The target was the bacterial enzyme 2-amino-4-hydroxy-6-hydroxymethyldihydropteridine pyrophosphokinase.

Target sequence: MNAPARAWVALGANLGDARRALVDALSALAALPGTRVVAVSSLYRSAPVDTAGPDFLNAVAALDTGLAPADLLAAMHAIEHAAGRERPYRNAPRLLDLDLLLHGDTLSDAPALVLPHPRMHLRAFVMAPLAELAPTLSVPGRGRVDMLLERITGQPIERLHPAPDGPDRPGWPGPLYPPTSAPSRDNRDNP

Starting minibinder: METLEEFFKDEEFKKIFLEYLEIFFKVFPEIYKKNGAPLEQFIRALKLFEEIQIRKFKKYKKEKK

All structures and binding outcomes here were computed, and none came from an assay.

With I to L at position 31, in the binder's second helix, predicted association was on par with the running best, at this point the starting design. Leucine kept isoleucine's contacts with target P33, L67 and D71 and lost A75. A similarly sized hydrophobe apparently served as well, but the running best kept isoleucine.

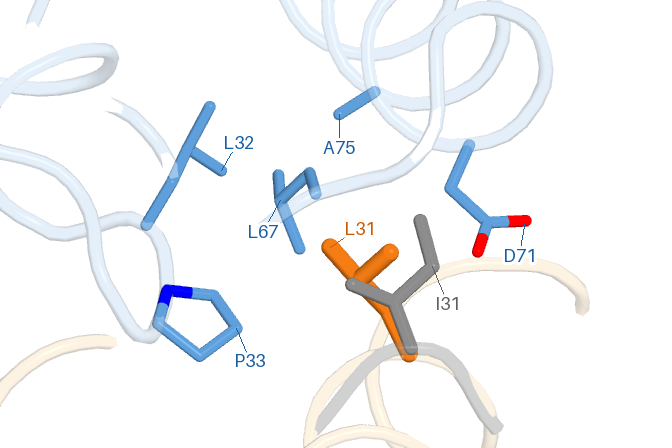
I to L at position 31 near target P33, L67, D71 and A75, with the old side chain gray, the new one orange and target residues blue. Here and below, any dashes link polar atoms that lie close in one sampled model; the text counts only contacts that most of the models share.

For Y to K at position 32, also in the second helix, predicted affinity was severely compromised. The tyrosine had rested against target P33 and hydrogen-bonded to the backbone of target A31. The mutant could not be placed reliably, perhaps because a flexible, charged chain was a poor substitute for a ring against proline.

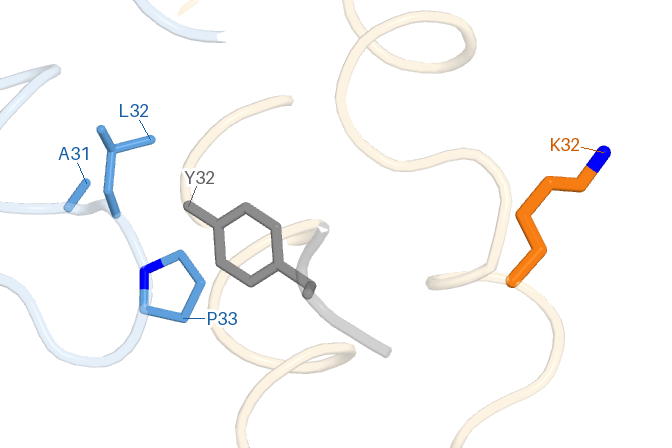
Y to K at position 32, superimposed on the earlier pose, with target A31, L32 and P33.

Per the model, F to L at position 28 probably lowered affinity. From the second helix, phenylalanine had spanned target L32, A75 and A78, whereas leucine reached only A78. Binder V27 also lost target A74 and A78, and binder I31 traded P33 for A74. The larger ring likely helped seat the whole helix.

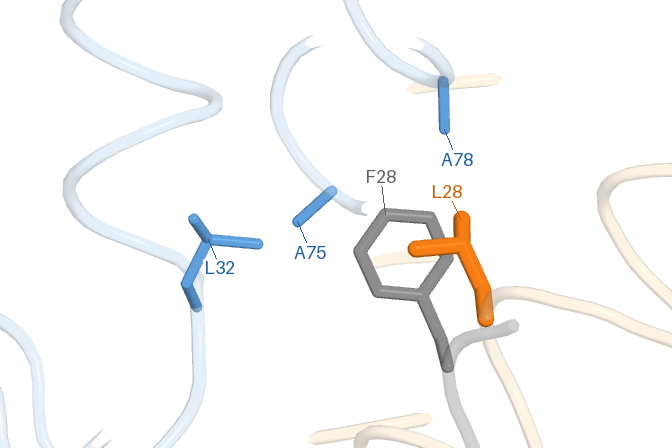
F to L at position 28, with target L32, A75 and A78.

Combining Q to N at position 41 with K to L at position 59, both in the third helix, was a predicted step backward. The glutamine had only grazed target residues A31 through G34, and the lysine had brushed target D17. Neither replacement held a lasting contact. Such faint contacts explained little, and the mutations' effects could not be separated.

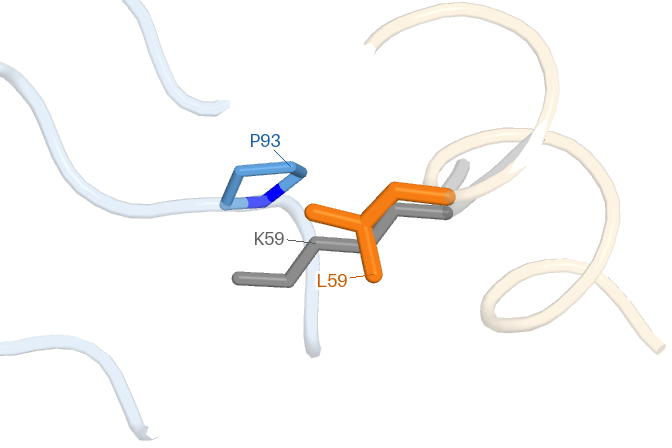
K to L at position 59, with the old binder superimposed on the new pose and target P93 shown.

Y to R at position 32 was predicted to weaken binding greatly. As with lysine, no reliable pose emerged in place of tyrosine's contacts with target A31 and P33. Arginine can donate hydrogen bonds, so that ability alone seemed insufficient here.

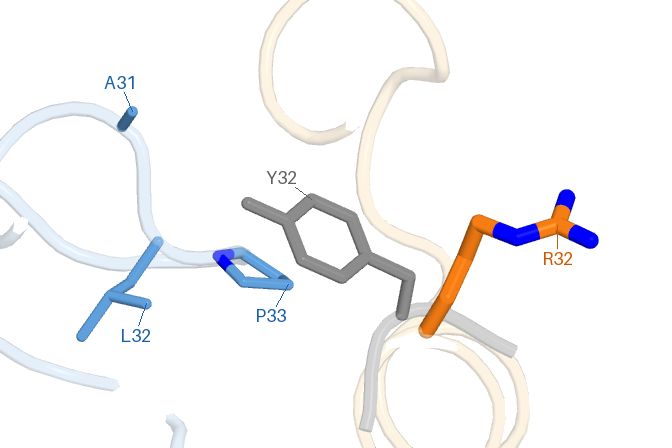
Y to R at position 32, with target A31, L32 and P33.

With K to L at position 34, in the second helix, modelled association was strongly disfavored relative to the running best. The lysine had formed a salt bridge with target D71, and the mutant's position on the target was uncertain. Leucine offers a carboxylate nothing to pair with, which probably accounted for the drop.

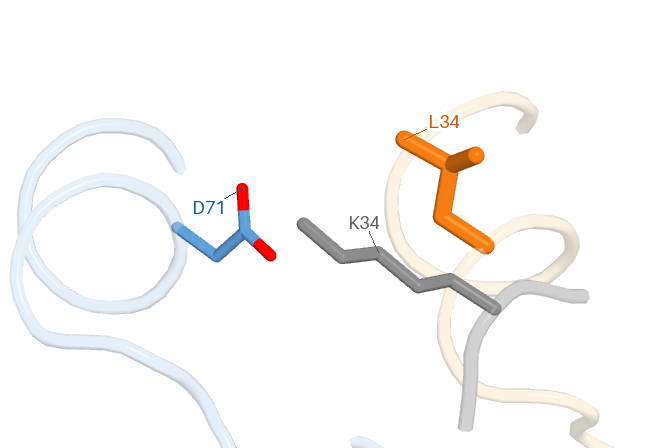
K to L at position 34, with target D71.

For K to Y at position 56, in the third helix, predicted affinity was reduced. Tyrosine stayed against target A83 but lost lysine's hydrogen bond to the target A82 backbone, and binder L48 lost target A28. The bulky ring may have fitted awkwardly at the end of this target helix.

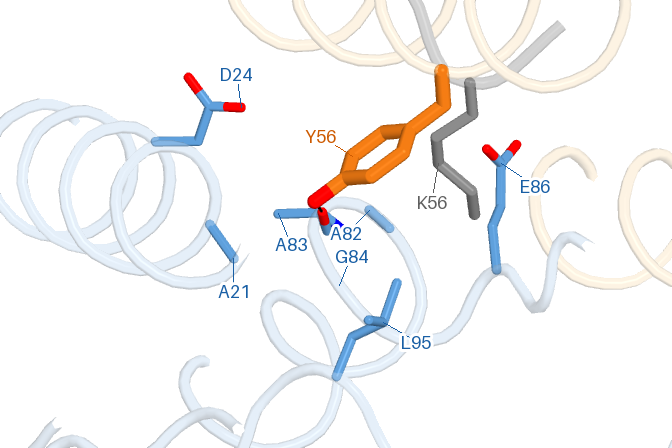
K to Y at position 56, with target residues including D24, A82, A83 and L95.

According to the model, Y to R at position 32 plus R to D at position 55 probably lowered affinity sharply. No dependable pose was found. Binder R55, in the third helix, had lain against the like-charged target R20 and formed a salt bridge with target D24, which aspartate might repel. But the position 32 mutation had caused a large drop alone, so the aspartate's effect stayed unknown.

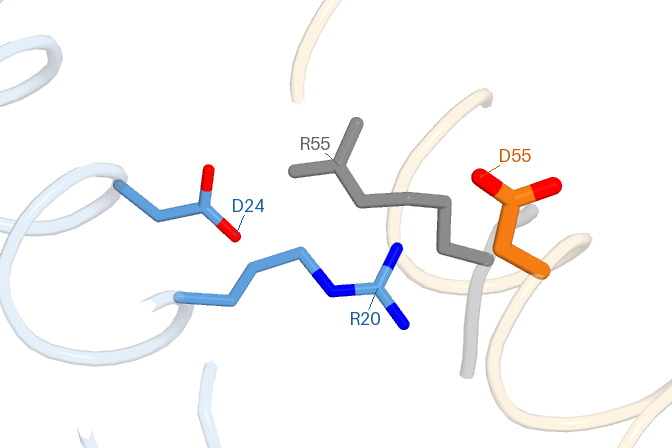
R to D at position 55, superimposed on the earlier pose, with target R20 and D24.

N to Y at position 35, in the second helix, was a predicted improvement over the running best. Asparagine had touched target P33 and L67. Tyrosine kept both, reached G66 and D71, and hydrogen-bonded to D71 and the A68 backbone. Binder I16 and A37 gained target E86 and P33 respectively, while binder I31 lost D71. A ring tipped with a hydroxyl seemed to suit this mix of nonpolar surface and polar groups, and the mutant became the running best.

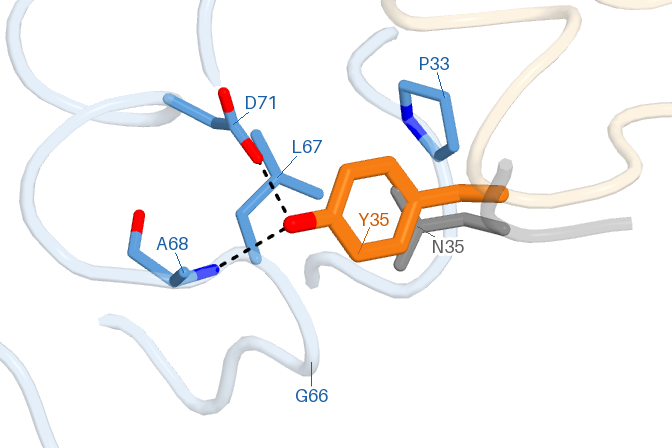
N to Y at position 35, with target P33, G66, L67, A68 and D71.

K to H at position 34 was predicted to weaken binding. Lysine had lain against target D71 and formed a salt bridge with it, while the shorter, mostly neutral histidine hardly reached it. Together with the leucine mutant, this suggested a need for both length and positive charge.

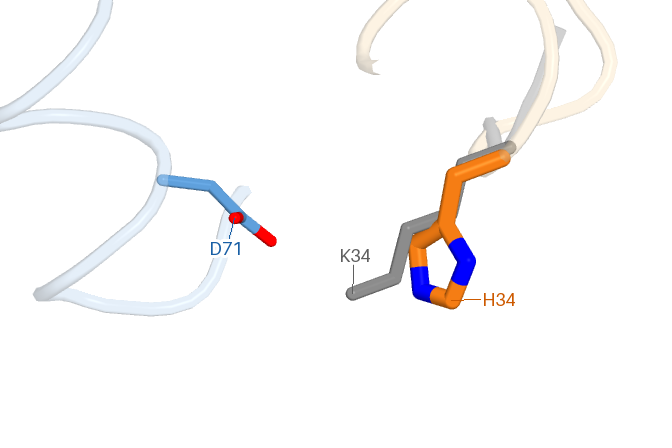
K to H at position 34, with target D71.

With I to A at position 31, computed association was heavily disfavored. Isoleucine had nestled among target P33, L67 and A75, and the mutant had no trustworthy pose. Since leucine had been tolerated, hydrophobic bulk probably mattered more than exact branching.

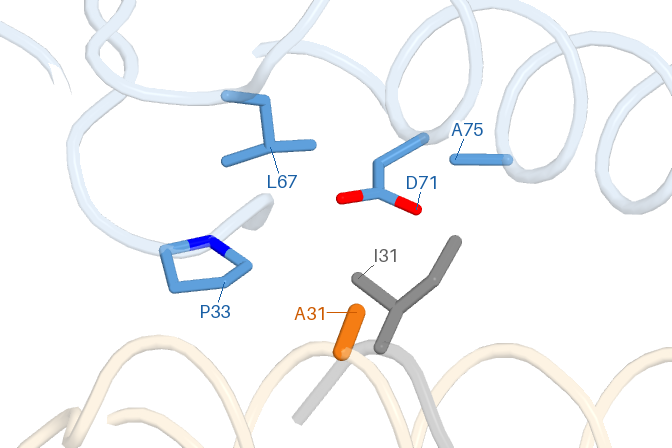
I to A at position 31, with target P33, L67, D71 and A75.

For Y to W at position 32 together with I to E at position 52, predicted affinity was badly compromised. The binder could not be placed with confidence. Tryptophan might not have reproduced tyrosine's fit at target A31 and P33, and glutamate put a negative charge on the third helix where isoleucine had touched target D24. Either or both could have been responsible.

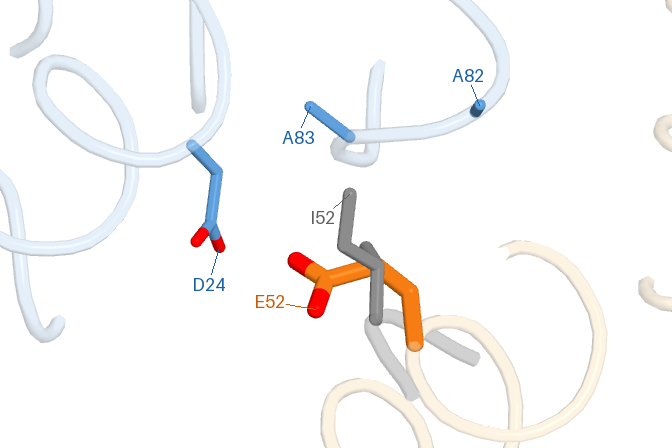
I to E at position 52, superimposed on the earlier pose, with target D24, A82 and A83.

In the model, F to Y at position 49, in the third helix, probably lowered affinity. Tyrosine kept target A28 and A82 but lost I79, and binder I16 lost target E86. The added hydroxyl may have been unwelcome among these nonpolar side chains.

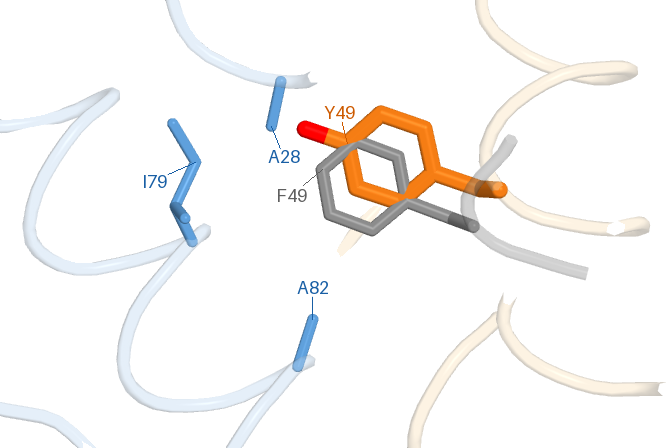
F to Y at position 49, with target A28, I79 and A82.

Y to N at position 20 with R to T at position 55 was a step backward in predicted binding. In the second helix, asparagine kept tyrosine's contact with target A82 and added a hydrogen bond to its backbone. Threonine still touched target R20 but gave up the salt bridge to D24. Binder K56 gained a hydrogen bond to the target A83 backbone, binder Q41 lost those to target A31 and L32, and binder I16 lost E86. The missing salt bridge was a plausible cause, though it was not isolated.

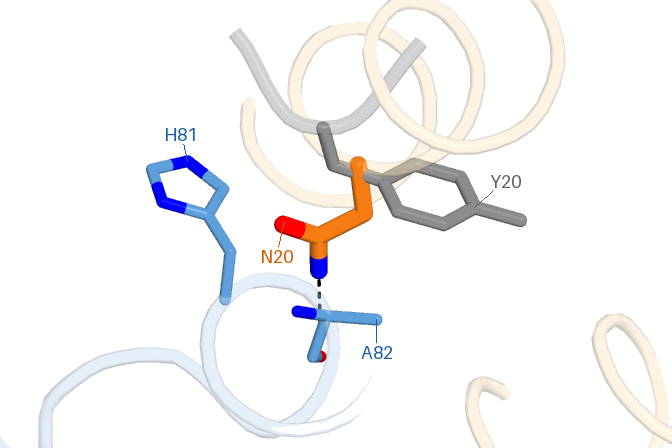
Y to N at position 20, with target H81 and A82.

Y to R at position 20 with I to V at position 23, both in the second helix, improved predicted binding. Arginine kept target A82 and added H81, while valine retained isoleucine's contacts with target A78 and H81. Binder I16 lost target E86, binder F49 lost A28, and binder K56 lost its hydrogen bond to A82. The longer arginine and smaller valine may have fitted better around H81, but neither could be credited alone. This mutant became the running best.

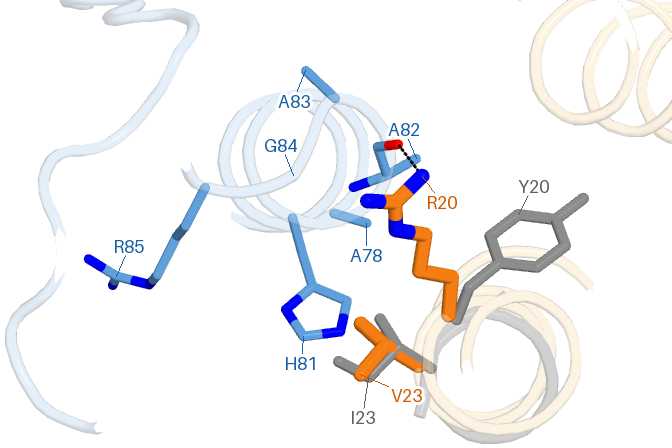
Y to R at position 20 and I to V at position 23, with target residues including A78, H81, A82 and R85.

With P to G at position 29, in the second helix, predicted association was about level with the running best. Neither residue kept in contact with the target. Binder F28 and I31 gained target I79 and D71 respectively, while binder Y35 lost P33 and G66, changes that may have offset each other. The mutation was not carried forward.

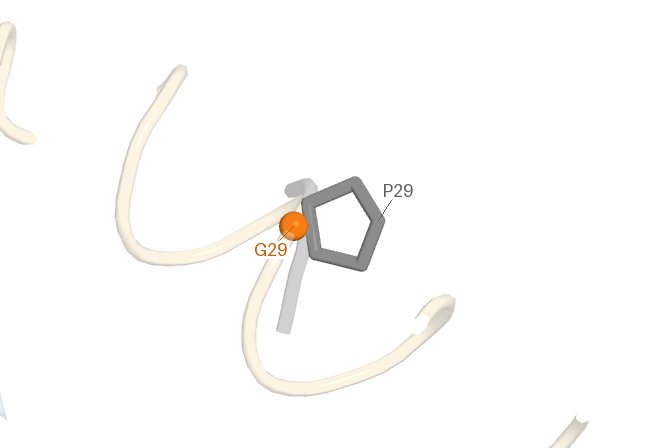
P to G at position 29, with no target residue near enough to show.

For L to F at position 48, in the third helix, predicted affinity was compromised. Phenylalanine kept leucine's contacts with target S27 and A28 and added D24. The contacts did not explain the decline, although the ring may have crowded this helix face.

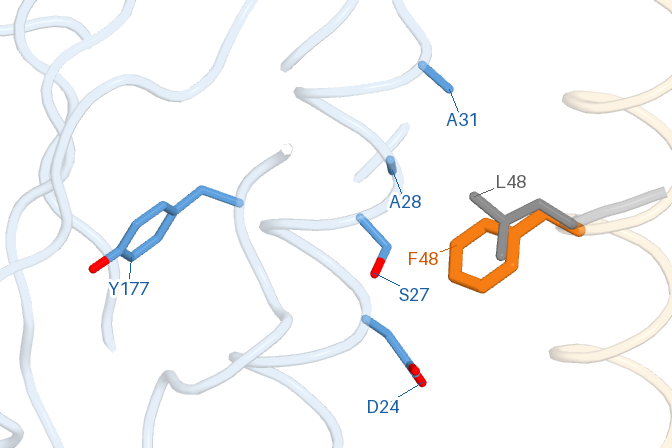
L to F at position 48, with target D24, S27, A28, A31 and Y177.

Per the model, P to G at position 29 plus K to L at position 56 probably left affinity about unchanged. Glycine again made no lasting contact. Leucine stayed against target A83 without lysine's hydrogen bond to its backbone, while binder F28 gained target I79 and binder Y35 lost G66. That hydrogen bond thus seemed dispensable, at least in this pairing. Neither mutation was kept.

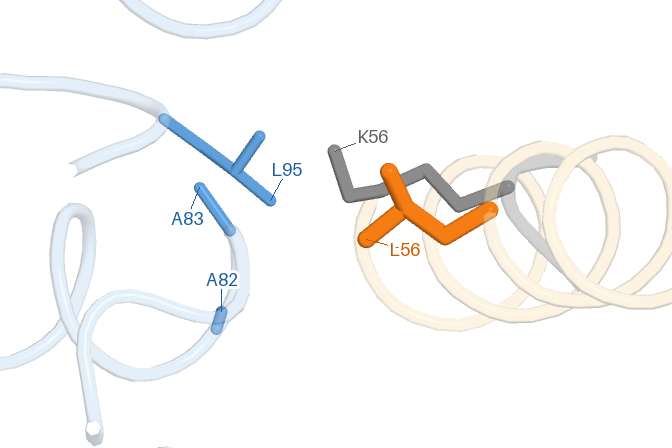
K to L at position 56, with target A82, A83 and L95.

The best design overall carried N to Y at position 35, Y to R at position 20 and I to V at position 23. It was predicted to bind far better than the starting design, with a confidently modelled interface.

Final sequence: METLEEFFKDEEFKKIFLERLEVFFKVFPEIYKKYGAPLEQFIRALKLFEEIQIRKFKKYKKEKK

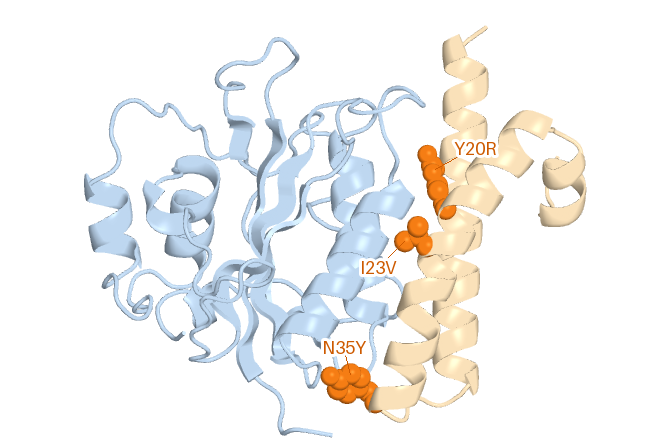
The final complex, with the target pale blue, the binder pale orange and side chains that differ from the start as orange spheres.

The predictions favored a second helix that covered the target's nonpolar patch around L32, P33, L67, A75 and A78. That meant phenylalanine at binder position 28, isoleucine or leucine at 31, and tyrosine at 32. At the patch's edge, they favored lysine at 34 to pair with target D71, and tyrosine at 35 to hydrogen-bond with D71 and the A68 backbone. Arginine at 20 and valine at 23 were favored as a pair near target H81.

On the binder's third helix, the predictions preferred leucine at 48 and phenylalanine at 49. They also supported keeping I52 and R55 opposite target D24, though these were only changed alongside other mutations. Glycine at 29 was tolerated, as was leucine at 56 in its company. The changes to avoid were smaller side chains at 28 or 31, a positive charge at 32, loss of the lysine at 34, a hydroxyl on the ring at 49, and aromatic bulk at 48 or 56.